# Mutating a nanobody against an RNA 2',3'-cyclic phosphodiesterase

The starting design was a 118-residue nanobody (VHH) modelled against an RNA 2',3'-cyclic phosphodiesterase from the Bacteroidota/Chlorobiota group. All structures and binding effects described here were computed, and none was measured in the laboratory.

Target sequence: MASVRTFIAFDTPEAIRQSIMAFQSELRKSGADVRWESPDKFHVTIKFLGNVDESRLPGLTRQIQSACENHRSFEIWYRGAGGFPDLKHPRVIWLGCENEDGTLARIKSSLDALLLPDGFEIEERPFRPHITLGRIRSPKGLHHLTPKLENLTFEPQMGTIREVLVVKSVLRPQGAAYTVLSSIQLQS

Starting nanobody: QVQLVESGGGLVQPGGSLRLSCAASGFTLSDFEVNWYRQVPGQGLEWVTSIGVYGTARYADSVKGRFTVSRDNPKSTVSLQMNSLKPEDTGVYYCMAESLEDSLYYHWGQGTQVTVSS

Structure prediction before any mutation:
């Protein structure tokens, strides 16, 4: 009640979501001990804010809108797959995302700059936009999964992103539950 | 083996101070944002403070100015200095470490009791 876990993200276009579901289905055949993300949760996080006092959300939402609203709709290439921190001992299995014209990076920079005075750190590591496909629970079966990631090809696909989302995250033992709090339309 | 362990709780009078510690083993705490939550009797879990990977602290309005969070990455610890304690600060305090790359990758501690009472 007093706080809301919040992040800023964009959703996955439906046709791309279906392609990712098919790719994830092939990875599931490895039998690895993975908690695979539900396709309705496929998204790209731009900035994680963490806990925010509920009373501050209206003001922060206006700041987020201000940071985003003058940026244009942009294209995302969905391509490549891997693991964080690496494929040797991954904790997260991901699908890669790339925006070639720099718009996403500029949105990220605008958010970082505008939100810094409110105590939201700027990450010094490179921004690595991605979709989380699954979270490794144990090393069981990992030796079957890793070759699939190296050898299976996700046919590169392009989507257009027209809005940025403010999302609530509720922590649960089996994974977070997400609710969209606000949508910010980008310019055409 | 991945662990977070809180310590430093206890009974104090109103206006008193306590220093809580959250110690990590089995993983690199320096890569994680660390959060303090408290379970208040008769209420749900309440966020208290967060300290980012680079040391930037954020506080709930109810504790701002009274509590100070800090991290000591070489020792794999986060500390919560609690001053000017009030009866409403009573609860079980939990630390939680959360990965910056994915909000679902987190570790919870077991909790430490803080009681502020005359």
């Amino acid at each position: 009640m007093a706080s809301v876990r919040t992040f800023i993200a964009f959703d996955t276009p439906e046709a791309i979501r279906q392609s990712i579901m098919a790719f994830q289905s092939e990875l599931r055949k490895s039998g690895a001990d993975v908690r695979w993300e539900s396709p309705d949760k496929f998204h790209v996080t731009i900035k994680f804010l963490g806990n925010v006092d509920e009373s501050r959300l209206p003001g922060l939402t206006r700041q987020i809108q201000s940071a985003c609203e003058n940026h244009r709709s942009f294209e995302i290439w969905y391509r490549g797959a891997g693991g964080f921190p690496d494929l040797k001992h991954p904790r997260v299995i991901w699908l890669g995302c790339e925006n070639e014209d720099g718009t996403l990076a500029r949105i990220k920079s605008s958010l970082d700059a505008l939100l810094l005075p409110d105590g939201f750190e700027i990450e010094e590591r490179p921004f690595r936009p991605h979709i989380t496909l699954g979270r490794i629970r144990s090393p069981k079966g990992l030796h079957h999964l890793t070759p699939k990631l190296e050898n299976l090809t996700f046919e590169p696909q392009m989507g257009t992103i027209r809005e940025v989302l403010v999302v609530k995250s509720v922590l649960r033992p089996q994974g977070a539950a997400y609710t969209v709090l606000s949508s910010i339309q980008l310019q055409s | 083996q991945v662990q977070l362990v809180e310590s430093g709780g206890g009974l104090v009078q109103p206006g008193g101070s306590l220093r809580l510690s959250c110690a990590a083993s089995g993983f690199t705490l320096s890569d994680f944002e660390v959060n303090w939550y408290r379970q208040v009797p008769g209420q749900g879990l309440e966020w208290v403070t967060s300290i980012g990977v680079y040391g930037t602290a954020r506080y709930a309005d109810s504790v701002k100015g009274r509590f100070t969070v800090s991290r000591d990455n070489p020792k794999s610890t986060v500390s919560l200095q609690m001053n000017s304690l009030k009866p409403e600060d009573t609860g079980v305090y939990y630390c939680m470490a959360e990965s910056l790359e994915d909000s679902l990758y987190y570790h919870w501690g077991q909790g430490t009791q803080v009681t502020v009472s005359s």

Residues are numbered sequentially along each chain, without an antibody numbering scheme. The binder's CDR2 lay along the target's Gly119–Glu124 loop, hydrogen-bonding repeatedly to Glu121, while framework Tyr37 and Trp47 met target Asn51. CDR3 covered target Phe48 and formed salt bridges with target Arg5, Arg125, Arg128 and Arg135. Each candidate was made from, and compared with, the best design so far, called the parent sequence.

## 1. Glu98Asp and Leu100Pro

These CDR3 mutations were predicted to improve binding and were carried forward. The shorter Asp98 kept the salt bridge to target Arg5 and the contact with Phe48. Leu100 had grazed target Glu123 and Arg125, whereas Pro100 grazed Phe48, and binder Leu104 gained contact with target Tyr178. Proline restricts the backbone and may have steadied the loop, although neither mutation was tested alone.

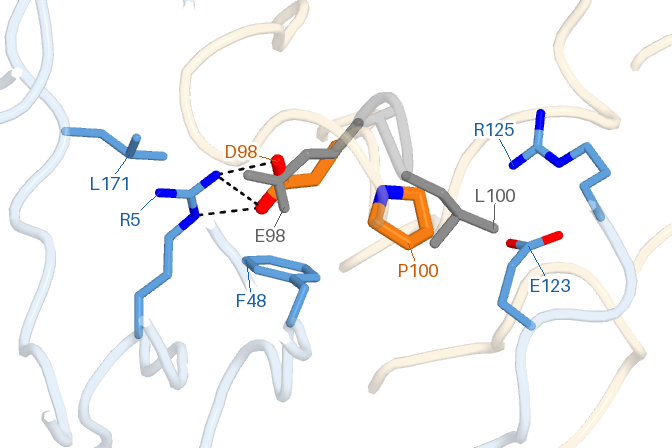
Glu98Asp and Leu100Pro near target Arg5, Phe48, Glu123 and Arg125, with old side chains gray, new ones orange and target residues blue. These views use one predicted model apiece and draw its polar contacts as dashes; the discussion ignores those that don't recur across predictions.

## 2. Ser99Gly and Leu104Pro

Predicted binding was greatly reduced by this pair, and the parent sequence was kept. Ser99 had lightly touched target Phe48, and Leu104 had rested against target Glu37 and Tyr178. The candidate could not be placed reliably, perhaps because a flexible glycine and a rigid proline together reshaped CDR3.

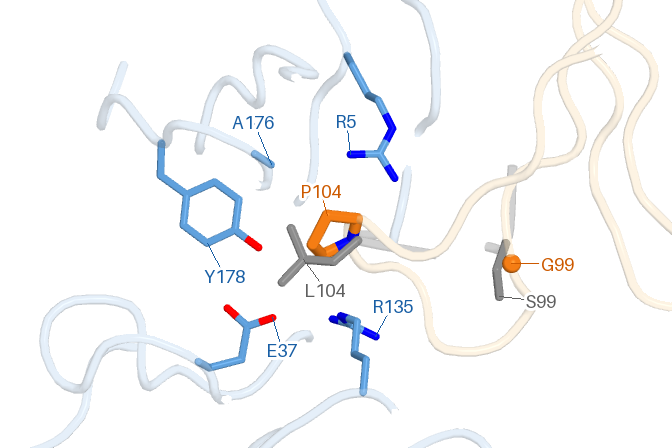
Leu104Pro and Ser99Gly with target Arg5, Glu37, Arg135 and Tyr178.

## 3. Ser99Val and Asp102Ile

Together, these mutations were expected to hurt considerably and were dropped. Both polar residues had made only marginal contact, whereas Val99 settled against target Phe48 and Ile102 against Thr45 and Phe48. However, the binder shifted, losing hydrogen bonds from its Asn35, Tyr54 and Gly55 to target Asn51, Glu123 and Glu121, respectively. The new hydrophobic contact apparently did not repay those losses.

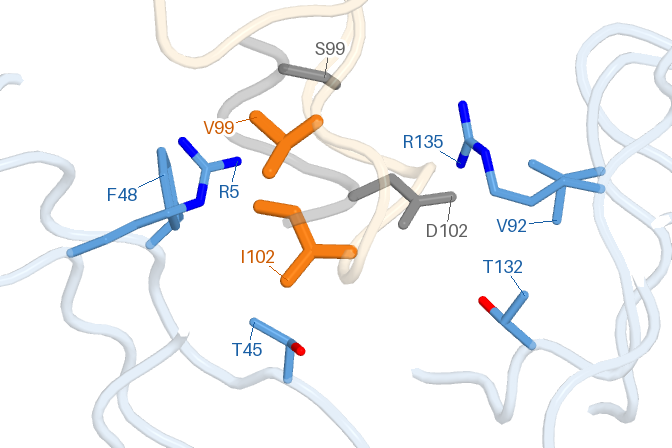
Asp102Ile and Ser99Val with target Thr45, Phe48, Thr132 and Arg135.

## 4. Ser50Asn and Pro100Trp

This candidate was predicted to diminish binding sharply and was discarded. Ser50 in CDR2 had only brushed target Asn51, as Pro100 had Phe48. No dependable complex emerged; the larger side chains may not have fitted, or CDR3 may have needed the proline's constraint.

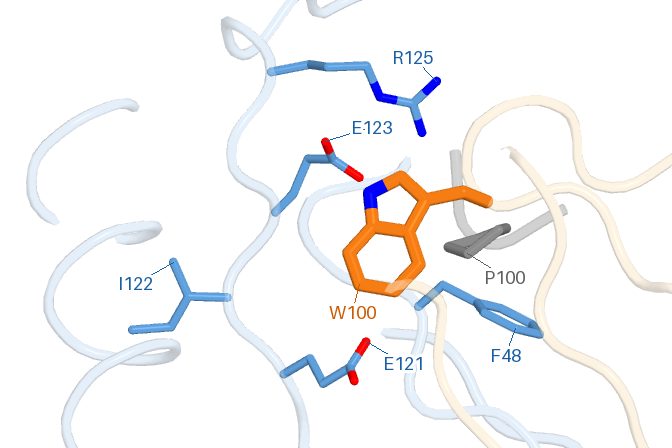
Pro100Trp, with the variant laid onto the earlier pose, near target Phe48, Glu123 and Arg125.

## 5. Asp31Asn, Tyr54Ile, Arg58Leu and Glu101Gln

These four mutations were predicted to impair binding severely, so the parent sequence stood. Tyr54 had hydrogen-bonded along the target's Glu121–Glu124 stretch, and Arg58 to the backbone of target Leu49 and Asn51. Isoleucine and leucine side chains cannot form such bonds, and the other two mutations neutralized acids near target Arg125. The resulting pose was too uncertain to interpret.

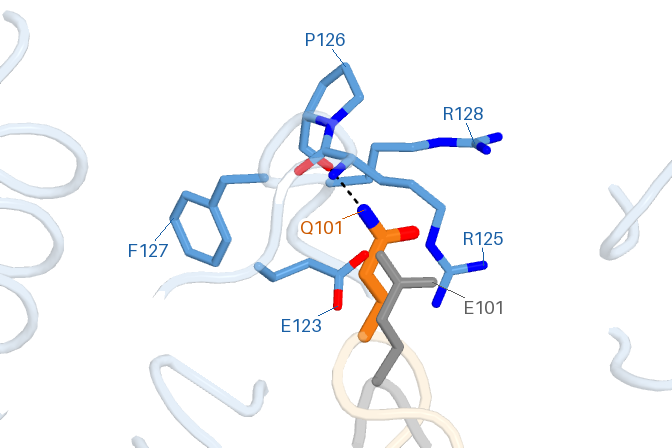
Glu101Gln beside target Glu123, Arg125 and Arg128.

## 6. Tyr54Arg and Ser99Leu

Predicted binding was much reduced, and neither mutation was kept. Arg54 retained the backbone bond to target Glu121 and bonded to the Ile122 backbone, but lacked tyrosine's hydrogen bonds to Glu123 and Glu124. Leu99 grazed target Arg91 instead of Phe48, and binder Tyr106 lost its bond to the target Arg172 backbone. All three replacements of Ser99 had now fared poorly, though always alongside another mutation.

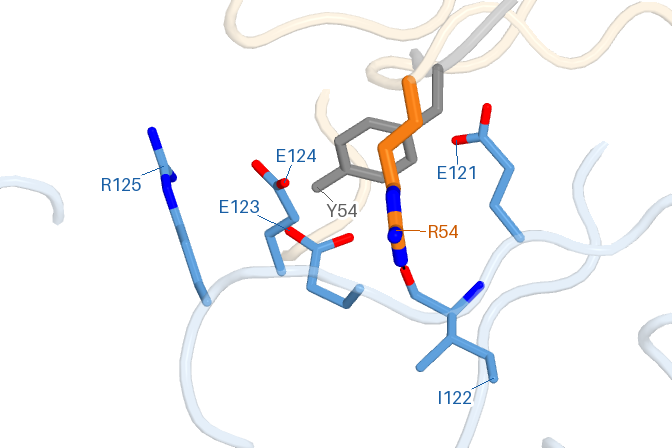
Tyr54Arg against the target's Glu121–Arg125 stretch.

## 7. Asn35Leu and Gly52Asn

These CDR1 and CDR2 mutations were expected to hurt and were set aside. Asn35 had hydrogen-bonded to target Asn51, and Gly52 had lain at the edge of Glu121. The binder adopted a different pose in which neither new residue held a consistent contact. Losing the bond or crowding the glycine site could have been responsible.

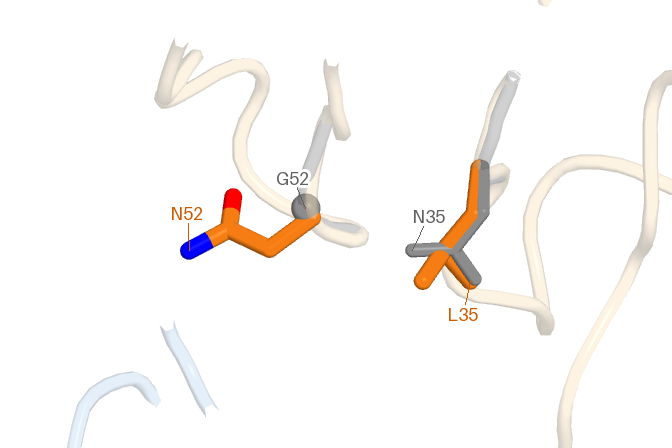
Asn35Leu and Gly52Asn, with the old binder laid onto the new pose and no target residue close enough to draw.

## 8. Tyr54Arg, Thr56Lys, Arg58Leu and Asp102Phe

The combination was predicted to diminish binding greatly and was rejected. Arg54 formed salt bridges with target Glu121 and Glu124, but the binder shifted, and its residues 53–56 all lost their hydrogen bonds to Glu121. Lys56 bonded to the target Gly119 backbone instead. Leu58 gave up arginine's bonds and only skimmed target Asn51, while Phe102 skimmed Arg128 and His130 in place of Thr132. Charge pairing thus seemed a poor substitute for the CDR2 hydrogen-bond network.

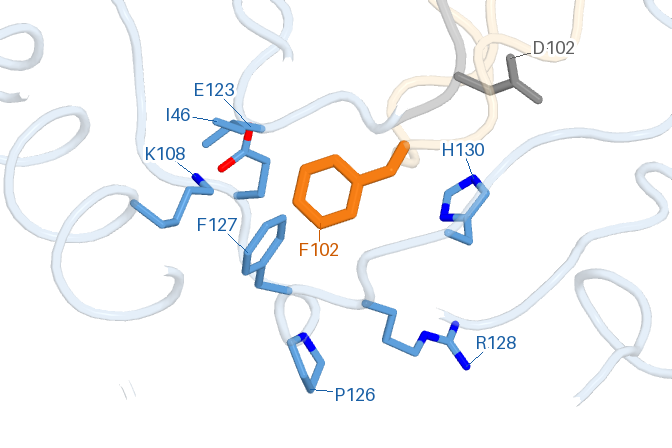
Asp102Phe near target Phe127, Arg128 and His130.

## 9. Leu104Glu and Tyr105Asp

These adjacent CDR3 mutations were predicted to boost binding substantially and entered the parent sequence. Where Leu104 had rested against target Glu37 and Tyr178, Glu104 formed salt bridges with Arg35, Lys41 and Arg135 and a hydrogen bond to the Ala176 backbone. Asp105 turned tyrosine's contact with target Arg91 into a salt bridge and also touched Val92. Binder Asp102 gained a bond to target Thr132. Matching this basic surface probably outweighed both the nearby negative charge of target Glu37 and the loss of binder Tyr106's bond to Arg172.

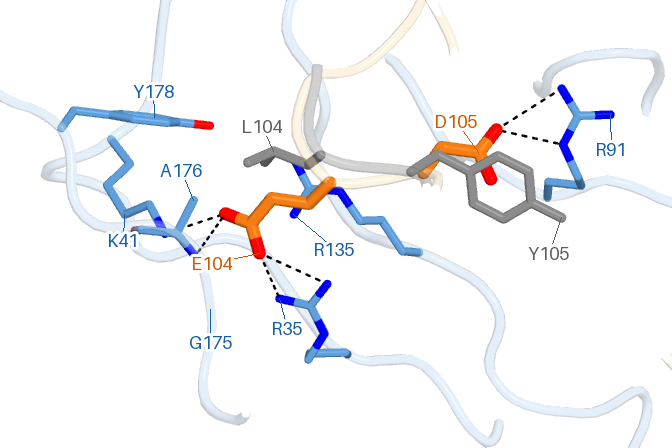
Leu104Glu and Tyr105Asp among target Arg35, Lys41, Arg91, Arg135 and Ala176.

## 10. Ser50Arg and Tyr106Trp

With these mutations, predicted binding was reduced, and the parent sequence remained. Trp106 extended tyrosine's contact with target Leu171 to Gly175 and Ala176. Arg50, unlike serine, bonded to the backbone of target Leu49 and Asn51, but binder Arg58 lost those same bonds and sat near the like-charged target Arg56. The new arginine appeared to displace an existing interaction.

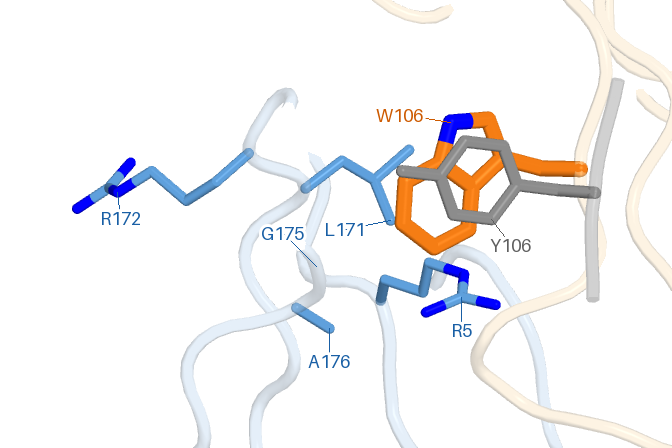
Tyr106Trp beside target Leu171, Gly175 and Ala176.

## 11. Phe32Leu and Asp105Asn

This pair was predicted to impair binding and was not retained. Both original residues had engaged target Arg91. Leu32 in CDR1 made no lasting contact, neutral Asn105 only grazed the arginine, and binder Asp102 lost its bond to target Thr132. Because asparagine is nearly the same shape as aspartate, the missing salt bridge was a plausible cause, although Leu32 may have contributed.

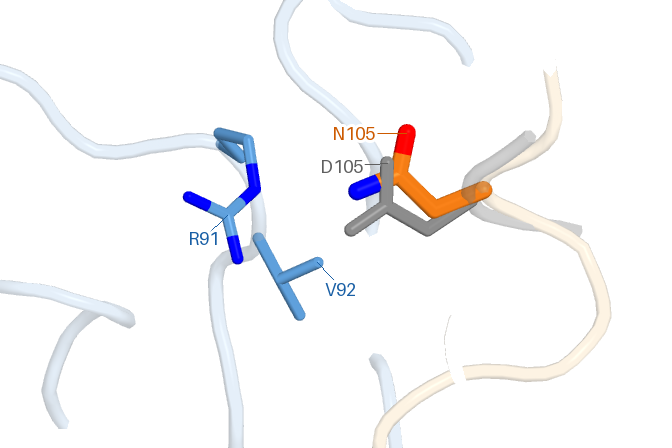
Asp105Asn next to target Arg91 and Val92.

## 12. Tyr54Phe and Glu104Leu

The two mutations were expected to hurt badly and were discarded. They removed tyrosine's hydroxyl and the charge that had paired with target Arg35, Lys41 and Arg135. The binder shifted, carrying Phe54 from the acidic loop to target Leu171, Arg172 and Pro173, and Leu104 to Phe84 and Arg125. Leucine had been compatible with the starting pose, suggesting that the missing hydroxyl played a part.

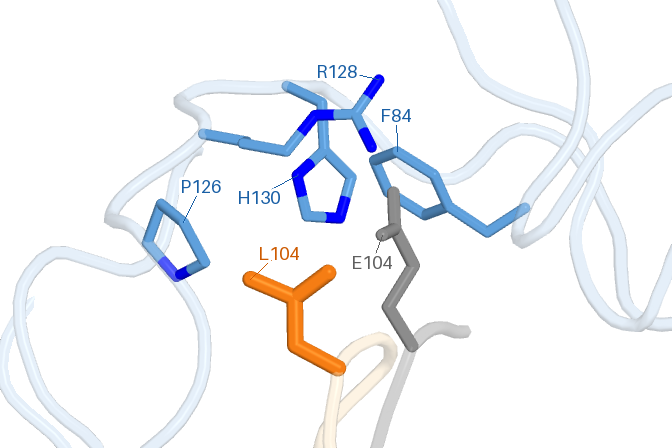
Glu104Leu, with the old binder laid onto the new pose, near target Phe84, Arg128 and His130.

## 13. Tyr54Phe and Glu104Phe

Predicted binding was sharply reduced, leaving the parent sequence in place. In a different pose, Phe54 again lay against target Leu171–Pro173, while Phe104 met Phe84, Arg125, Arg128 and His130. An aromatic ring at 104 did not make up for the polar contacts lost at both positions.

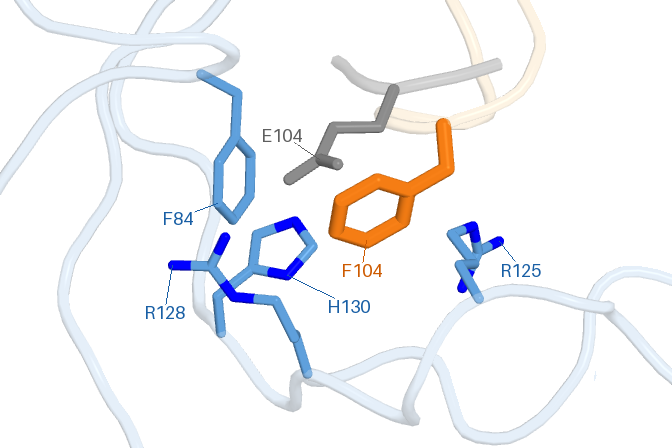
Glu104Phe, with the old binder laid onto the new pose, near target Phe84, Arg125, Arg128 and His130.

## 14. Asp98Glu, Glu101Asp, Ser103Asn and Tyr106Asn

Predicted binding was essentially unchanged by these CDR3 mutations, and the parent sequence was kept. Glu98 preserved the salt bridge to target Arg5, and Asp101 added one to Arg128 while keeping Arg125. Asn103 retained the backbone bond to Arg5, touched target Phe48 and bonded to Tyr178. Conversely, Asn106 had little of tyrosine's contact with target Leu171, and binder Asp31 lost a salt bridge to Arg125. Gains and losses may have cancelled.

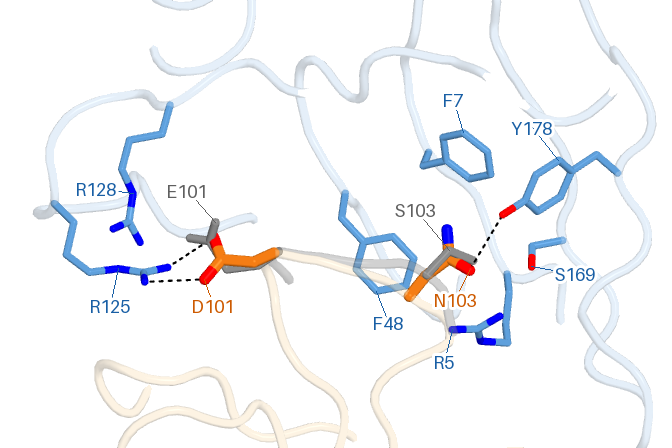
Ser103Asn and Glu101Asp with target Arg5, Phe48, Arg125, Arg128 and Tyr178.

## 15. Phe32Tyr, Glu33Ile, Ala57Gly and Ser103Ile

This set was expected to help and was carried forward. Ile103 kept serine's backbone bond to target Arg5 and nestled against Phe7, Phe48 and Tyr178. Ile33 pressed on Phe48, which glutamate had only grazed. Tyr32 lost phenylalanine's contact with target Arg91, and position 57 remained out of steady contact. Covering the aromatic patch was the likeliest benefit, though no mutation was isolated.

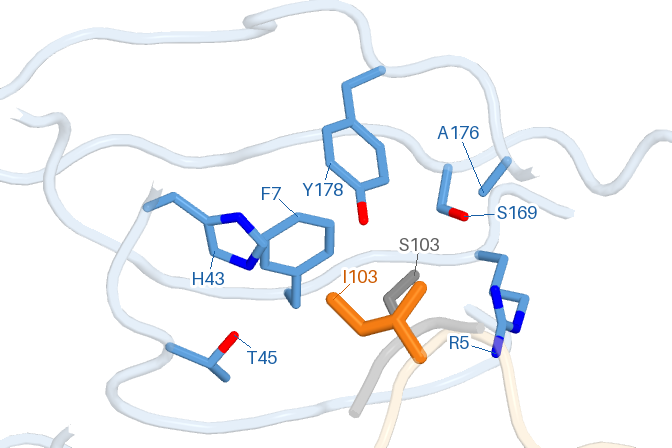
Ser103Ile near target Arg5, Phe7 and Tyr178.

## 16. Tyr54Trp, Gly55Leu, Asp98Glu and Tyr106Arg

These mutations were predicted to impair binding strongly and were dropped. Trp54 still covered the target's acidic loop but exchanged the hydrogen bonds to Glu123 and Glu124 for one to the Ile122 backbone. Leu55 and Glu98 kept their predecessors' contacts. Arg106 still touched target Leu171 but brought positive charge near Arg5, and binder Asn35 lost its bond to target Asn51. Repulsion and lost hydrogen bonds may both have mattered.

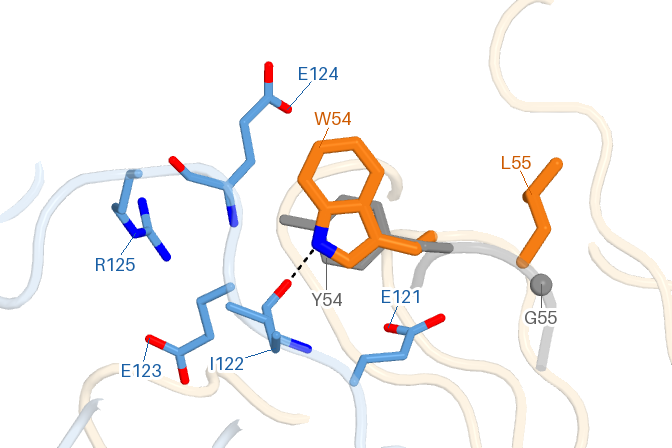
Tyr54Trp and Gly55Leu along target Glu121–Arg125.

## 17. Asp31Arg, Gly52Arg, Asp98Tyr and Tyr106His

This candidate was predicted to diminish binding greatly and was rejected. It yielded no trustworthy pose, so any explanation was tentative. Tyr98 could not replace the salt bridge to target Arg5, Arg31 reversed a charge near target Arg125, Arg52 added bulk near target Glu121, and His106 altered the ring facing target Leu171.

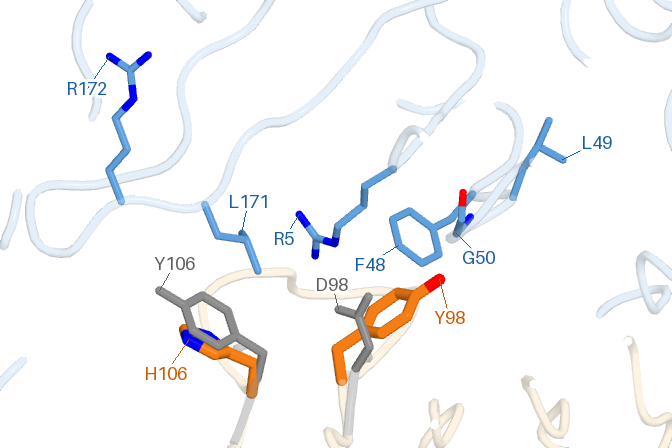
Asp98Tyr and Tyr106His, with the variant laid onto the earlier pose, near target Arg5, Phe48 and Leu171.

## The final design and what the target favors

Candidate 15 was the best overall, with a confidently modelled interface and predicted binding greatly improved over the start. It carried Phe32Tyr, Glu33Ile, Ala57Gly, Glu98Asp, Leu100Pro, Ser103Ile, Leu104Glu and Tyr105Asp.

Final nanobody: QVQLVESGGGLVQPGGSLRLSCAASGFTLSDYIVNWYRQVPGQGLEWVTSIGVYGTGRYADSVKGRFTVSRDNPKSTVSLQMNSLKPEDTGVYYCMADSPEDIEDYHWGQGTQVTVSS

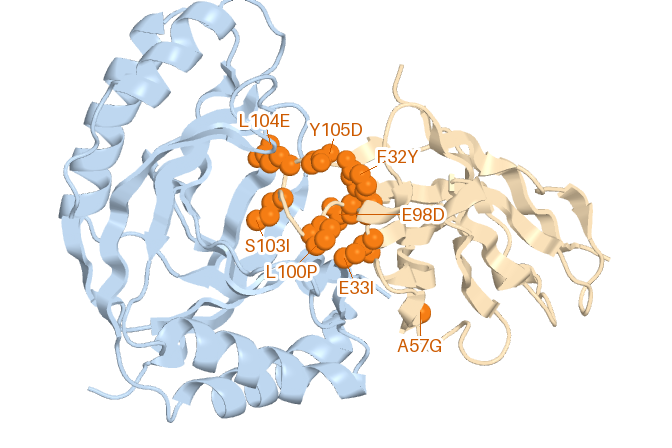
The final complex, with the target pale blue, the binder pale orange and side chains that differ from the start shown as orange spheres.

Although mutations were only tested in groups, the predictions favored an acidic CDR3. Asp or Glu at 98 paired with target Arg5, an acid at 101 with Arg125, Asp102 with Arg135, Glu104 with Arg35 and Lys41, and Asp105 with Arg91. Hydrophobic side chains were favored at binder positions 33 and 103, against the target's aromatic patch around Phe48, with Pro100 alongside and Tyr106 on target Leu171.

Elsewhere, the predictions favored preserving hydrogen bonds: binder residues 53–56 to target Glu121, Tyr54 to Glu123 and Glu124, Asn35 and Tyr37 to target Asn51, and Arg58 to the target's Leu49 and Asn51 backbone. They argued against replacing binder Tyr54 or Ser99, enlarging Ser50 or Gly52, removing the CDR3 acids, and placing positive charge near the target's arginines.